Side-chain recognition between a minibinder and an archaeal transposase

The target was an IS200/IS605 family transposase, or possibly one domain of it, from a Candidatus Woesearchaeota archaeon.

Target sequence: MENTYLNFNHSIGTNFWHLEWCPKYRYKIFRKEKNKNFCIIALYEAAKRYEIEFKTLNVQEDHLHAVASHLHAVASLPKGMSDVKAVNLLKGFTSFLLFRLVSNFRKRYPKGYLWSQGYFSATVGFSDLEKTIDYVNNQDAHHCLVSN

The site lay mainly on helices and mixed nonpolar with charged side chains. A 72-residue minibinder covered it with its first two helices and several loop residues.

Starting binder: MSEKERKQYILFVRYGKFLKGKSKETIRELLSLLGYSDEAIEFVIKQLEKKSPEEIEKGRKAHVDRGVIPKQ

A model of the two together, with the target as the first chain:
Amino acid sequence: MENTYLNFNHSIGTNFWHLEWCPKYRYKIFRKEKNKNFCIIALYEAAKRYEIEFKTLNVQEDHLHAVASHLHAVASLPKGMSDVKAVNLLKGFTSFLLFRLVSNFRKRYPKGYLWSQGYFSATVGFSDLEKTIDYVNNQDAHHCLVSN
Amino acid sequence: MSEKERKQYILFVRYGKFLKGKSKETIRELLSLLGYSDEAIEFVIKQLEKKSPEEIEKGRKAHVDRGVIPKQ
């Protein structure tokens, strides 16, 4: 067997992640389809600029009153980019755009923090990629995994 | 087709399904904030007026299959 450790040190692996985060205060800020679409476009534009590849992306509004808007993704990150860096870039770009496009968000978030500070992440093995994509696409309900 | 025309068409196929049915003012506001030129924005608006949601999705899928734009 060849030395797999040296191959990974020379950037031959992929970097697949399951990512989740939600708005601060668990408001249902994507109830309006217009605002949800703004968020989706912002995420795809940020992904283009930062060389992140969404394998799937789901911005969801649950019909249950106790569940806030929730963002789910399976993403391939560029080599050398951590999940922390990727989430910070995505949160920053979307927050910048949404505050400018949706004037009442400044009233809901007067301190300028659209997103909850934490997030969920887990690596996704190549053999689990399709199952994880299907899981993200078929979510019926959301729970924010982080608190303010 | 020129490089400019190719870039305008790719912008349309990338975002068209999320923009279909939105007002021209909304589309201009969003794409202008993202830094796209007025020329590119007006190209996208013209394409959205011409194409059905089904045609937009077919074109998007073709470009996804070629690796030009991301899935979903």
């Amino acid at each position: 067997m060849e030395n797999t450790y040296l191959n990974f040190n020379h950037s031959i692996g992929t970097n697949f992640w399951h990512l989740e985060w939600c708005p601060k205060y668990r408001y249902k800020i994507f109830r309006k389809e217009k605002n949800k679409n703004f968020c989706i476009i912002a995420l795809y534009e940020a992904a283009k600029r930062y060389e992140i590849e969404f394998k799937t992306l789901n911005v969801q509004e649950d019909h249950l009153h106790a569940v806030a808007s929730h963002l789910h993704a399976v993403a391939s990150l560029p080599k050398g980019m951590s999940d922390v860096k990727a989430v910070n870039l995505l949160k920053g770009f979307t927050s910048f755009l949404l505050f400018r496009l949706v004037s009442n968000f400044r009233k809901r978030y007067p301190k300028g923090y659209l997103w909850s500070q934490g997030y969920f992440s887990a690596t996704v093995g190549f053999s689990d990629l399709e199952k994880t994509i299907d899981y993200v696409n078929n979510q019926d309900a959301h729970h924010c995994l982080v608190s303010n | 087709m020129s490089e400019k025309e190719r870039k305008q068409y790719i912008l349309f196929v990338r975002y068209g399904k999320f923009l279909k049915g939105k007002s021209k003012e909304t589309i201009r506001e969003l794409l202008s904030l993202l830094g796209y030129s007025d020329e590119a924005i007006e190209f996208v608006i013209k394409q959205l007026e011409k194409k059905s949601p089904e045609e937009i999705e077919k074109g998007r899928k073709a470009h996804v299959d070629r690796g030009v734009i991301p899935k979903q």

On the target, Phe38, Ile41, Tyr44, Leu97 and Leu101 offered hydrophobic surface, while Asn37, Glu45, Lys48 and Arg49 offered hydrogen-bonding partners. All complexes were computer models, and all outcomes were predictions drawn from them rather than measurements. Each round applied edits to the incumbent, the best binder up to that point.

1. The edits p.Leu19Pro, p.Leu30Phe and p.Leu34Ile replaced three binder leucines. Leu19 had touched target Ile41, Leu30 had touched Phe38 and Ile41, and Leu34 had met Glu45, Phe93 and Leu97, its backbone hydrogen-bonding to Arg49. The result was a large predicted loss. The variant could not be placed reliably. Proline may have disrupted the first helix, although its effect was not isolated.

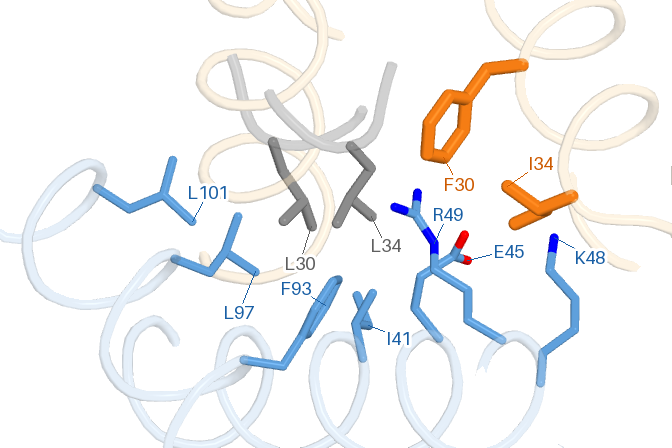
Edits p.Leu34Ile and p.Leu30Phe, overlaid on the earlier pose near target Ile41, Glu45 and Leu97, with old side chains gray, new ones orange and target residues blue. These views use one predicted model apiece and draw its polar contacts as dashes; some don't hold up in repeat predictions, and the text doesn't count them.

2. The single edit p.Leu30Glu put a carboxylate where leucine had rested against target Phe38 and Ile41. The variant was inferior by the score. Glu30 kept only the Phe38 contact, and among other rearrangements binder Leu19 also left Ile41. A charge was probably costly on this nonpolar patch.

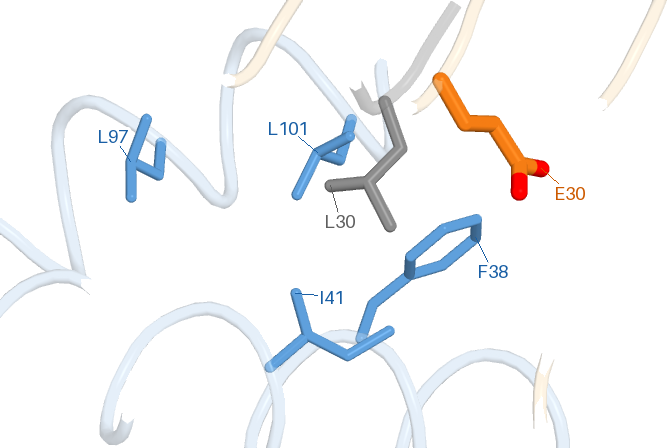
Edit p.Leu30Glu beside target Phe38, Ile41, Leu97 and Leu101.

3. With p.Leu30Met, the same leucine on target Phe38 and Ile41 gave way to a longer, unbranched side chain. This binder was predicted to bind far more weakly, and no dependable complex emerged. Hydrophobicity alone was evidently insufficient here, perhaps because a flexible methionine is harder to hold in place.

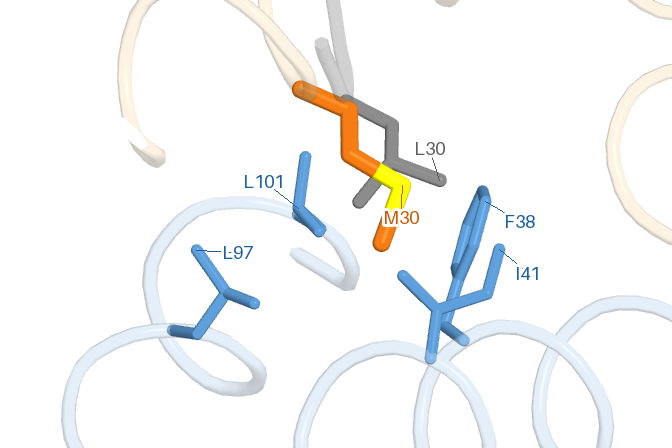
Edit p.Leu30Met beside target Phe38, Ile41, Leu97 and Leu101.

4. This round combined p.Arg14Leu, p.Thr26Ala and p.Leu30Ala. Binder Arg14 had only grazed target Lys48, whereas Thr26 and Leu30 had shared target Phe38, with Leu30 also reaching Ile41. The predicted effect was strongly negative, and the binding mode became uncertain. The two alanines plausibly left too little surface to cover Phe38.

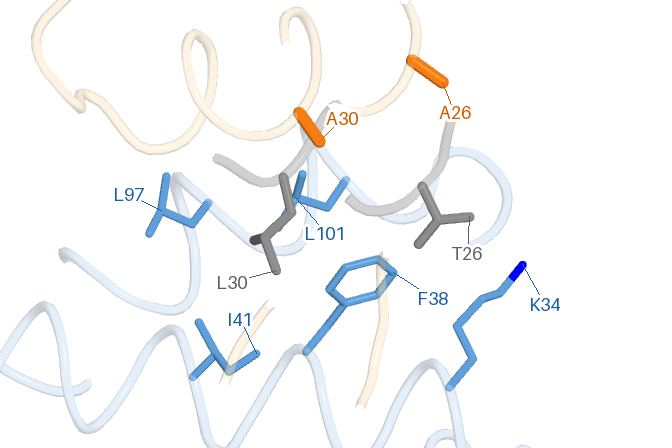
Edits p.Leu30Ala and p.Thr26Ala near target Lys34, Phe38 and Ile41.

5. Next came p.Leu33Glu and p.His63Leu. Binder Leu33 had lain against target Leu97, Arg100 and Leu101, while His63, in the fourth helix, had no regular partner on the target. The pair was expected to reduce affinity greatly. No trustworthy pose was found. A carboxylate between two target leucines seemed the likelier cause, despite the nearby arginine, but an effect of Leu63 on the fold remained possible.

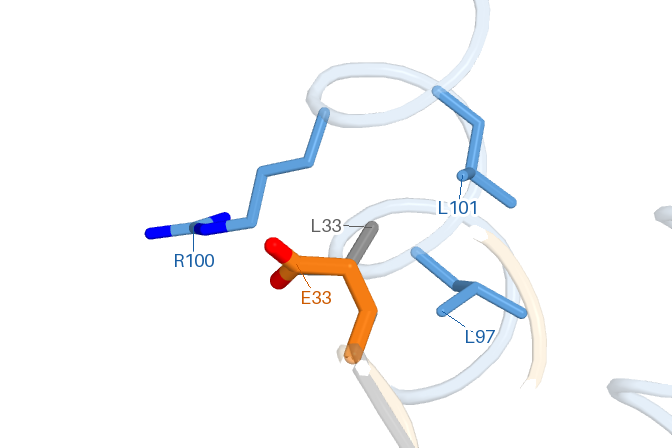
Edit p.Leu33Glu, overlaid on the earlier pose, with target Leu97, Arg100 and Leu101.

6. The edits p.Tyr15Ile and p.Phe18Met exchanged two aromatic residues of the first helix. Tyr15 had contacted target Ile41, Tyr44 and Glu45, hydrogen-bonding to the last, and Phe18 had covered target Asn37, Ile40, Ile41 and Tyr44. The variant was far inferior by the score and lacked a well-defined pose. Removing both rings and the tyrosine hydroxyl probably dismantled an anchor.

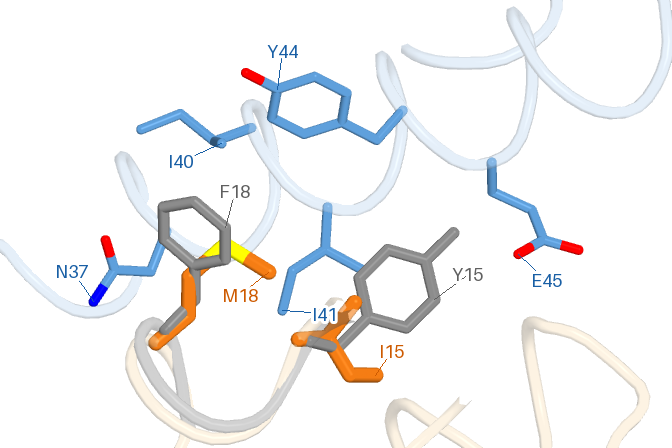
Edits p.Phe18Met and p.Tyr15Ile, overlaid on the earlier pose, with target Asn37, Ile41, Tyr44 and Glu45.

7. The same two rings around target Ile41 and Tyr44 were replaced through p.Tyr15Gln and p.Phe18Ala, while p.Glu29Val changed a residue touching target Leu101. A large predicted loss followed. Modelling again left the binder's placement unresolved, consistent with a need for broad aromatic surfaces, though the three effects could not be separated.

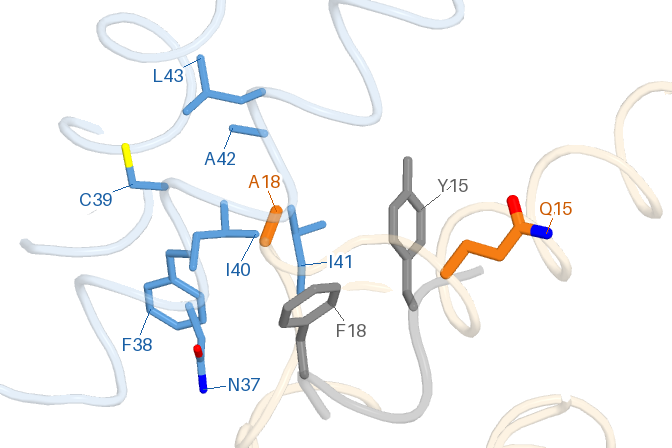
Edits p.Phe18Ala and p.Tyr15Gln, overlaid on the earlier pose, with target Asn37, Ile40 and Ile41.

8. This round joined p.Glu29Lys, p.Lys50Asn and p.Gln72Leu. Binder Glu29 had touched target Leu101, Lys50 in the third helix had made no steady contact, and the terminal Gln72 had hydrogen-bonded through its backbone to target Tyr44. The variant was predicted to bind more tightly and became the incumbent. Lys29 retained Leu101 and added a hydrogen bond to the backbone of target Arg100, while Leu72 settled against target Tyr44 and Leu57. Asn50 remained unengaged. Either new interaction could have accounted for the gain.

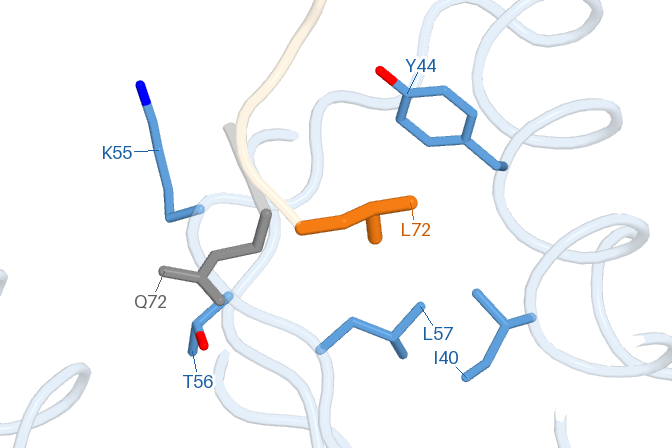
Edit p.Gln72Leu near target Ile40, Tyr44 and Leu57.

9. The edits p.Lys22Tyr and p.Leu30Glu altered a loop lysine that had touched target Lys34 and the leucine that now spanned target Phe38, Ile41 and Leu101. The predicted effect was strongly negative. Tyr22 gained contact with Phe38 and a hydrogen bond to target Asn37, but the binder shifted, Glu30 missed Ile41, and binder Lys29 lost its hydrogen bond. Round 2 suggested that the glutamate was at least partly responsible.

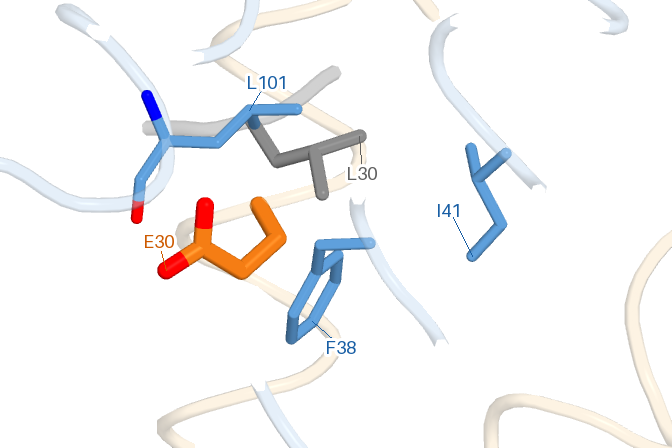
Edit p.Leu30Glu with target Phe38, Ile41 and Leu101.

10. The same positions received p.Lys22Met and p.Leu30Phe, again replacing the lysine on target Lys34 and the leucine on target Phe38, Ile41 and Leu101. This design was superior by the score, and both edits were carried forward. Phe30 kept all three partners, Met22 bridged Lys34 and Phe38, and the backbone of binder Phe18 hydrogen-bonded to target Asn37. Fuller nonpolar coverage of Phe38 was a likely explanation, though neither edit could be credited alone.

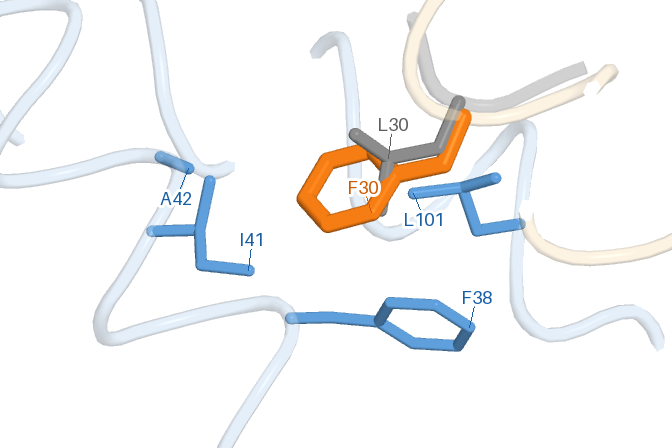
Edit p.Leu30Phe with target Phe38, Ile41, Ala42 and Leu101.

11. Hydroxyl groups entered through p.Phe30Tyr and p.Leu72Thr. Phe30 had faced target Phe38, Ile41 and Leu101, and Leu72 had rested on target Tyr44. The edits were expected to reduce affinity sharply. Tyr30 hydrogen-bonded to the target backbone at Phe38 and Ala42, and Thr72 to Tyr44, but binder Lys29 lost its bond to target Arg100 and binder Leu33 left target Leu97. The new bonds perhaps failed to repay the cost of stripping water from the hydroxyls.

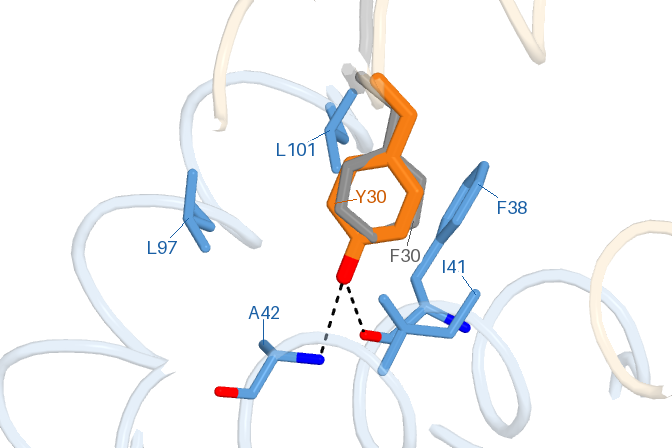
Edit p.Phe30Tyr with target Phe38, Ile41, Ala42 and Leu101.

12. The edit p.Tyr9Phe removed a hydroxyl from a first-helix residue that had no persistent target contact. Predicted binding was essentially unchanged, and the incumbent stayed. Phe9 did not engage the target either, which probably explained the indifference.

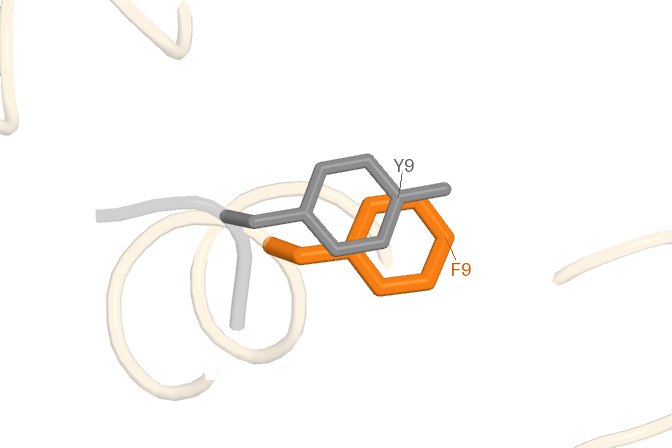
Edit p.Tyr9Phe, with no target residue near enough to be drawn.

13. This round paired p.Leu33Trp with p.Tyr36Asn. Leu33 had contacted target Leu97, Arg100 and Leu101, and the loop residue Tyr36 had hydrogen-bonded to target Glu45 and Lys48. The variant was predicted to bind far more weakly and could not be positioned with confidence. Tryptophan may have been too bulky, or asparagine too short to reach the charged pair.

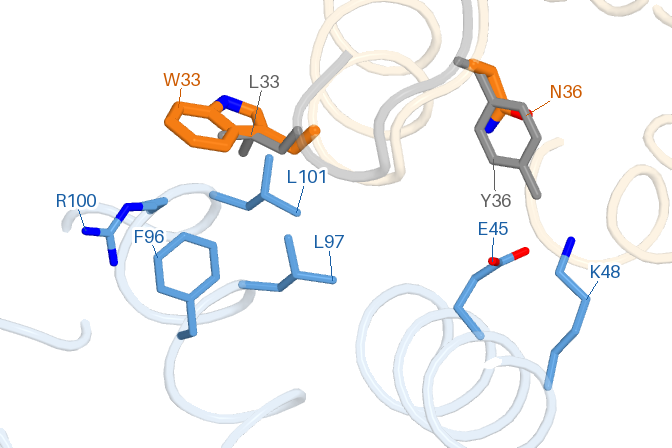
Edits p.Leu33Trp and p.Tyr36Asn near target Glu45, Lys48, Leu97 and Arg100.

14. The edits p.Tyr15Trp, p.Leu19Met and p.Phe30His changed three residues that converged on target Ile41. Tyr15 had also hydrogen-bonded to target Glu45. The outcome was a large predicted loss, without a reliable model of the complex. A larger ring lacking the hydroxyl, a more flexible chain and a polar imidazole could each have disturbed this cluster.

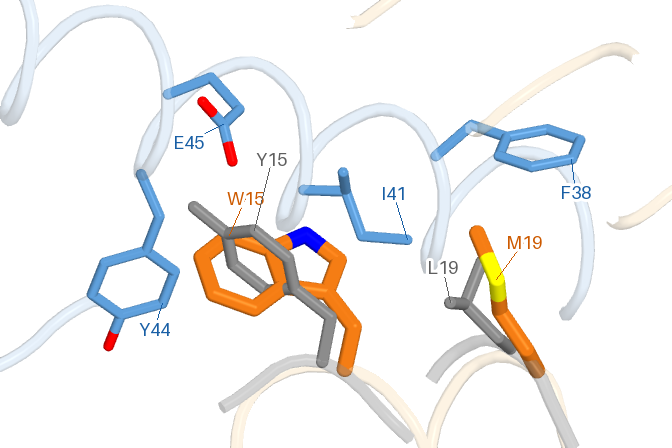
Edits p.Tyr15Trp and p.Leu19Met near target Phe38, Ile41, Tyr44 and Glu45.

15. With p.Tyr15Asn and p.Tyr36Glu, both binder tyrosines that had hydrogen-bonded to target Glu45 were exchanged for smaller polar residues. The design was far inferior by the score, and its orientation was indeterminate. Asn15 probably lacked the necessary reach, while Glu36 may have been repelled by Glu45.

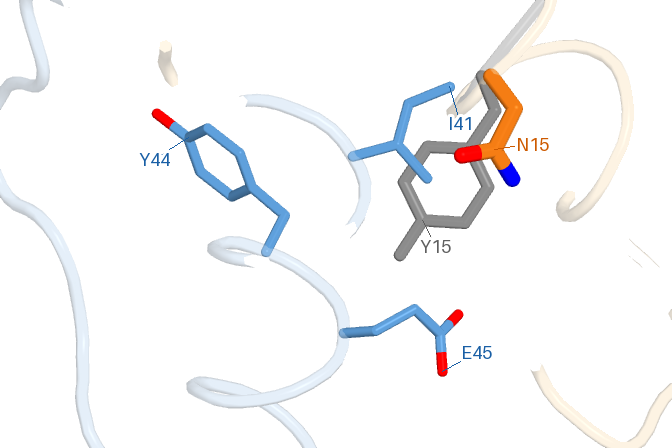
Edit p.Tyr15Asn, overlaid on the earlier pose, with target Ile41, Tyr44 and Glu45.

16. The edits p.Phe18Leu and p.Leu34Trp came together. Phe18 had covered target Asn37, Ile40 and Ile41, and Leu34 had sat among target Glu45, Phe93 and Leu97. The predicted effect was strongly negative. The binder adopted a different pose, with Leu18 on target Phe96, Leu97, Arg100 and Leu101, and Trp34 on target Phe38 and Leu101. Redistributing bulk between the helices apparently spoiled the original fit.

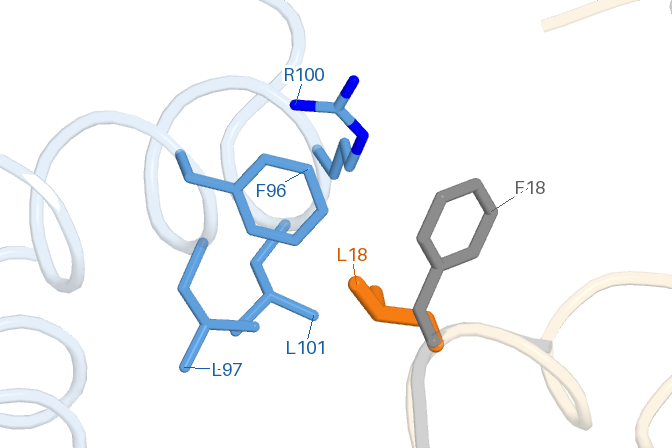
Edit p.Phe18Leu, with the two binders superimposed, near target Phe96, Leu97, Arg100 and Leu101.

17. The edit p.Phe30Val substituted a small, branched side chain for the ring that had touched target Phe38, Ile41 and Leu101. It was expected to enhance affinity and was adopted. Val30 kept the same three partners, and binder Leu72 regained target Leu57. The contacts did not clearly explain the gain, although a compact side chain may have fitted with less strain.

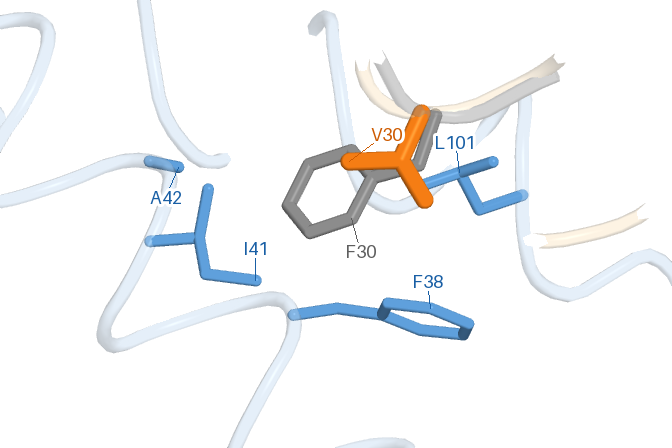
Edit p.Phe30Val with target Phe38, Ile41, Ala42 and Leu101.

The best design overall came from round 17. Relative to the start, it carried p.Lys22Met, p.Glu29Lys, p.Leu30Val, p.Lys50Asn and p.Gln72Leu. It was far superior to the starting binder by the score, and its interface was modelled with confidence.

Final binder: MSEKERKQYILFVRYGKFLKGMSKETIRKVLSLLGYSDEAIEFVIKQLENKSPEEIEKGRKAHVDRGVIPKL

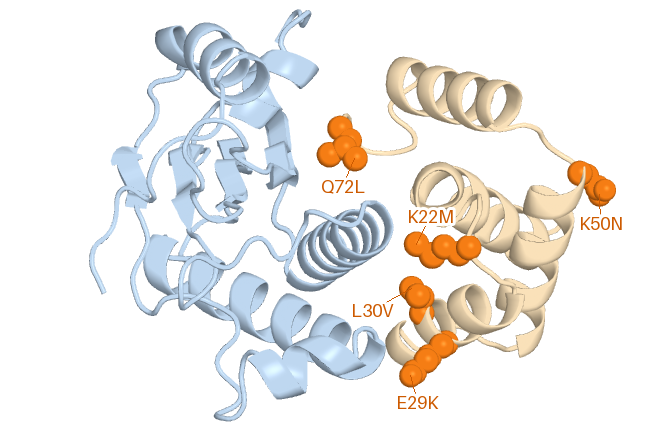
The whole final complex, with the target pale blue, the binder pale orange and side chains that differ from the start as orange spheres.

The predictions favored a closely fitted nonpolar core with hydrogen bonds along its edge. Binder Tyr15, Phe18 and Leu19 gathered around target Ile41, and binder Tyr15 and Tyr36 both offered hydrogen bonds to target Glu45. Binder Leu33 and Leu34 covered the target helix bearing Phe93, Leu97 and Leu101. Every variant that altered these six residues suffered a large predicted loss, although none of the six was tested alone.

At binder position 30, facing target Phe38, Ile41 and Leu101, the predictions favored compact, nonpolar valine, with phenylalanine and leucine also accommodated. Glutamate and methionine were each disfavored on their own, and alanine, histidine and tyrosine appeared only in losing combinations. Around this core, the favored combinations placed binder Met22 over target Phe38, Lys29 by the backbone of target Arg100, and Leu72 on target Tyr44 and Leu57. The models argued against putting acids on the hydrophobic patch, replacing the leucines at binder positions 33 and 34 with tryptophan, and adding hydrogen bonds at the expense of nonpolar fit.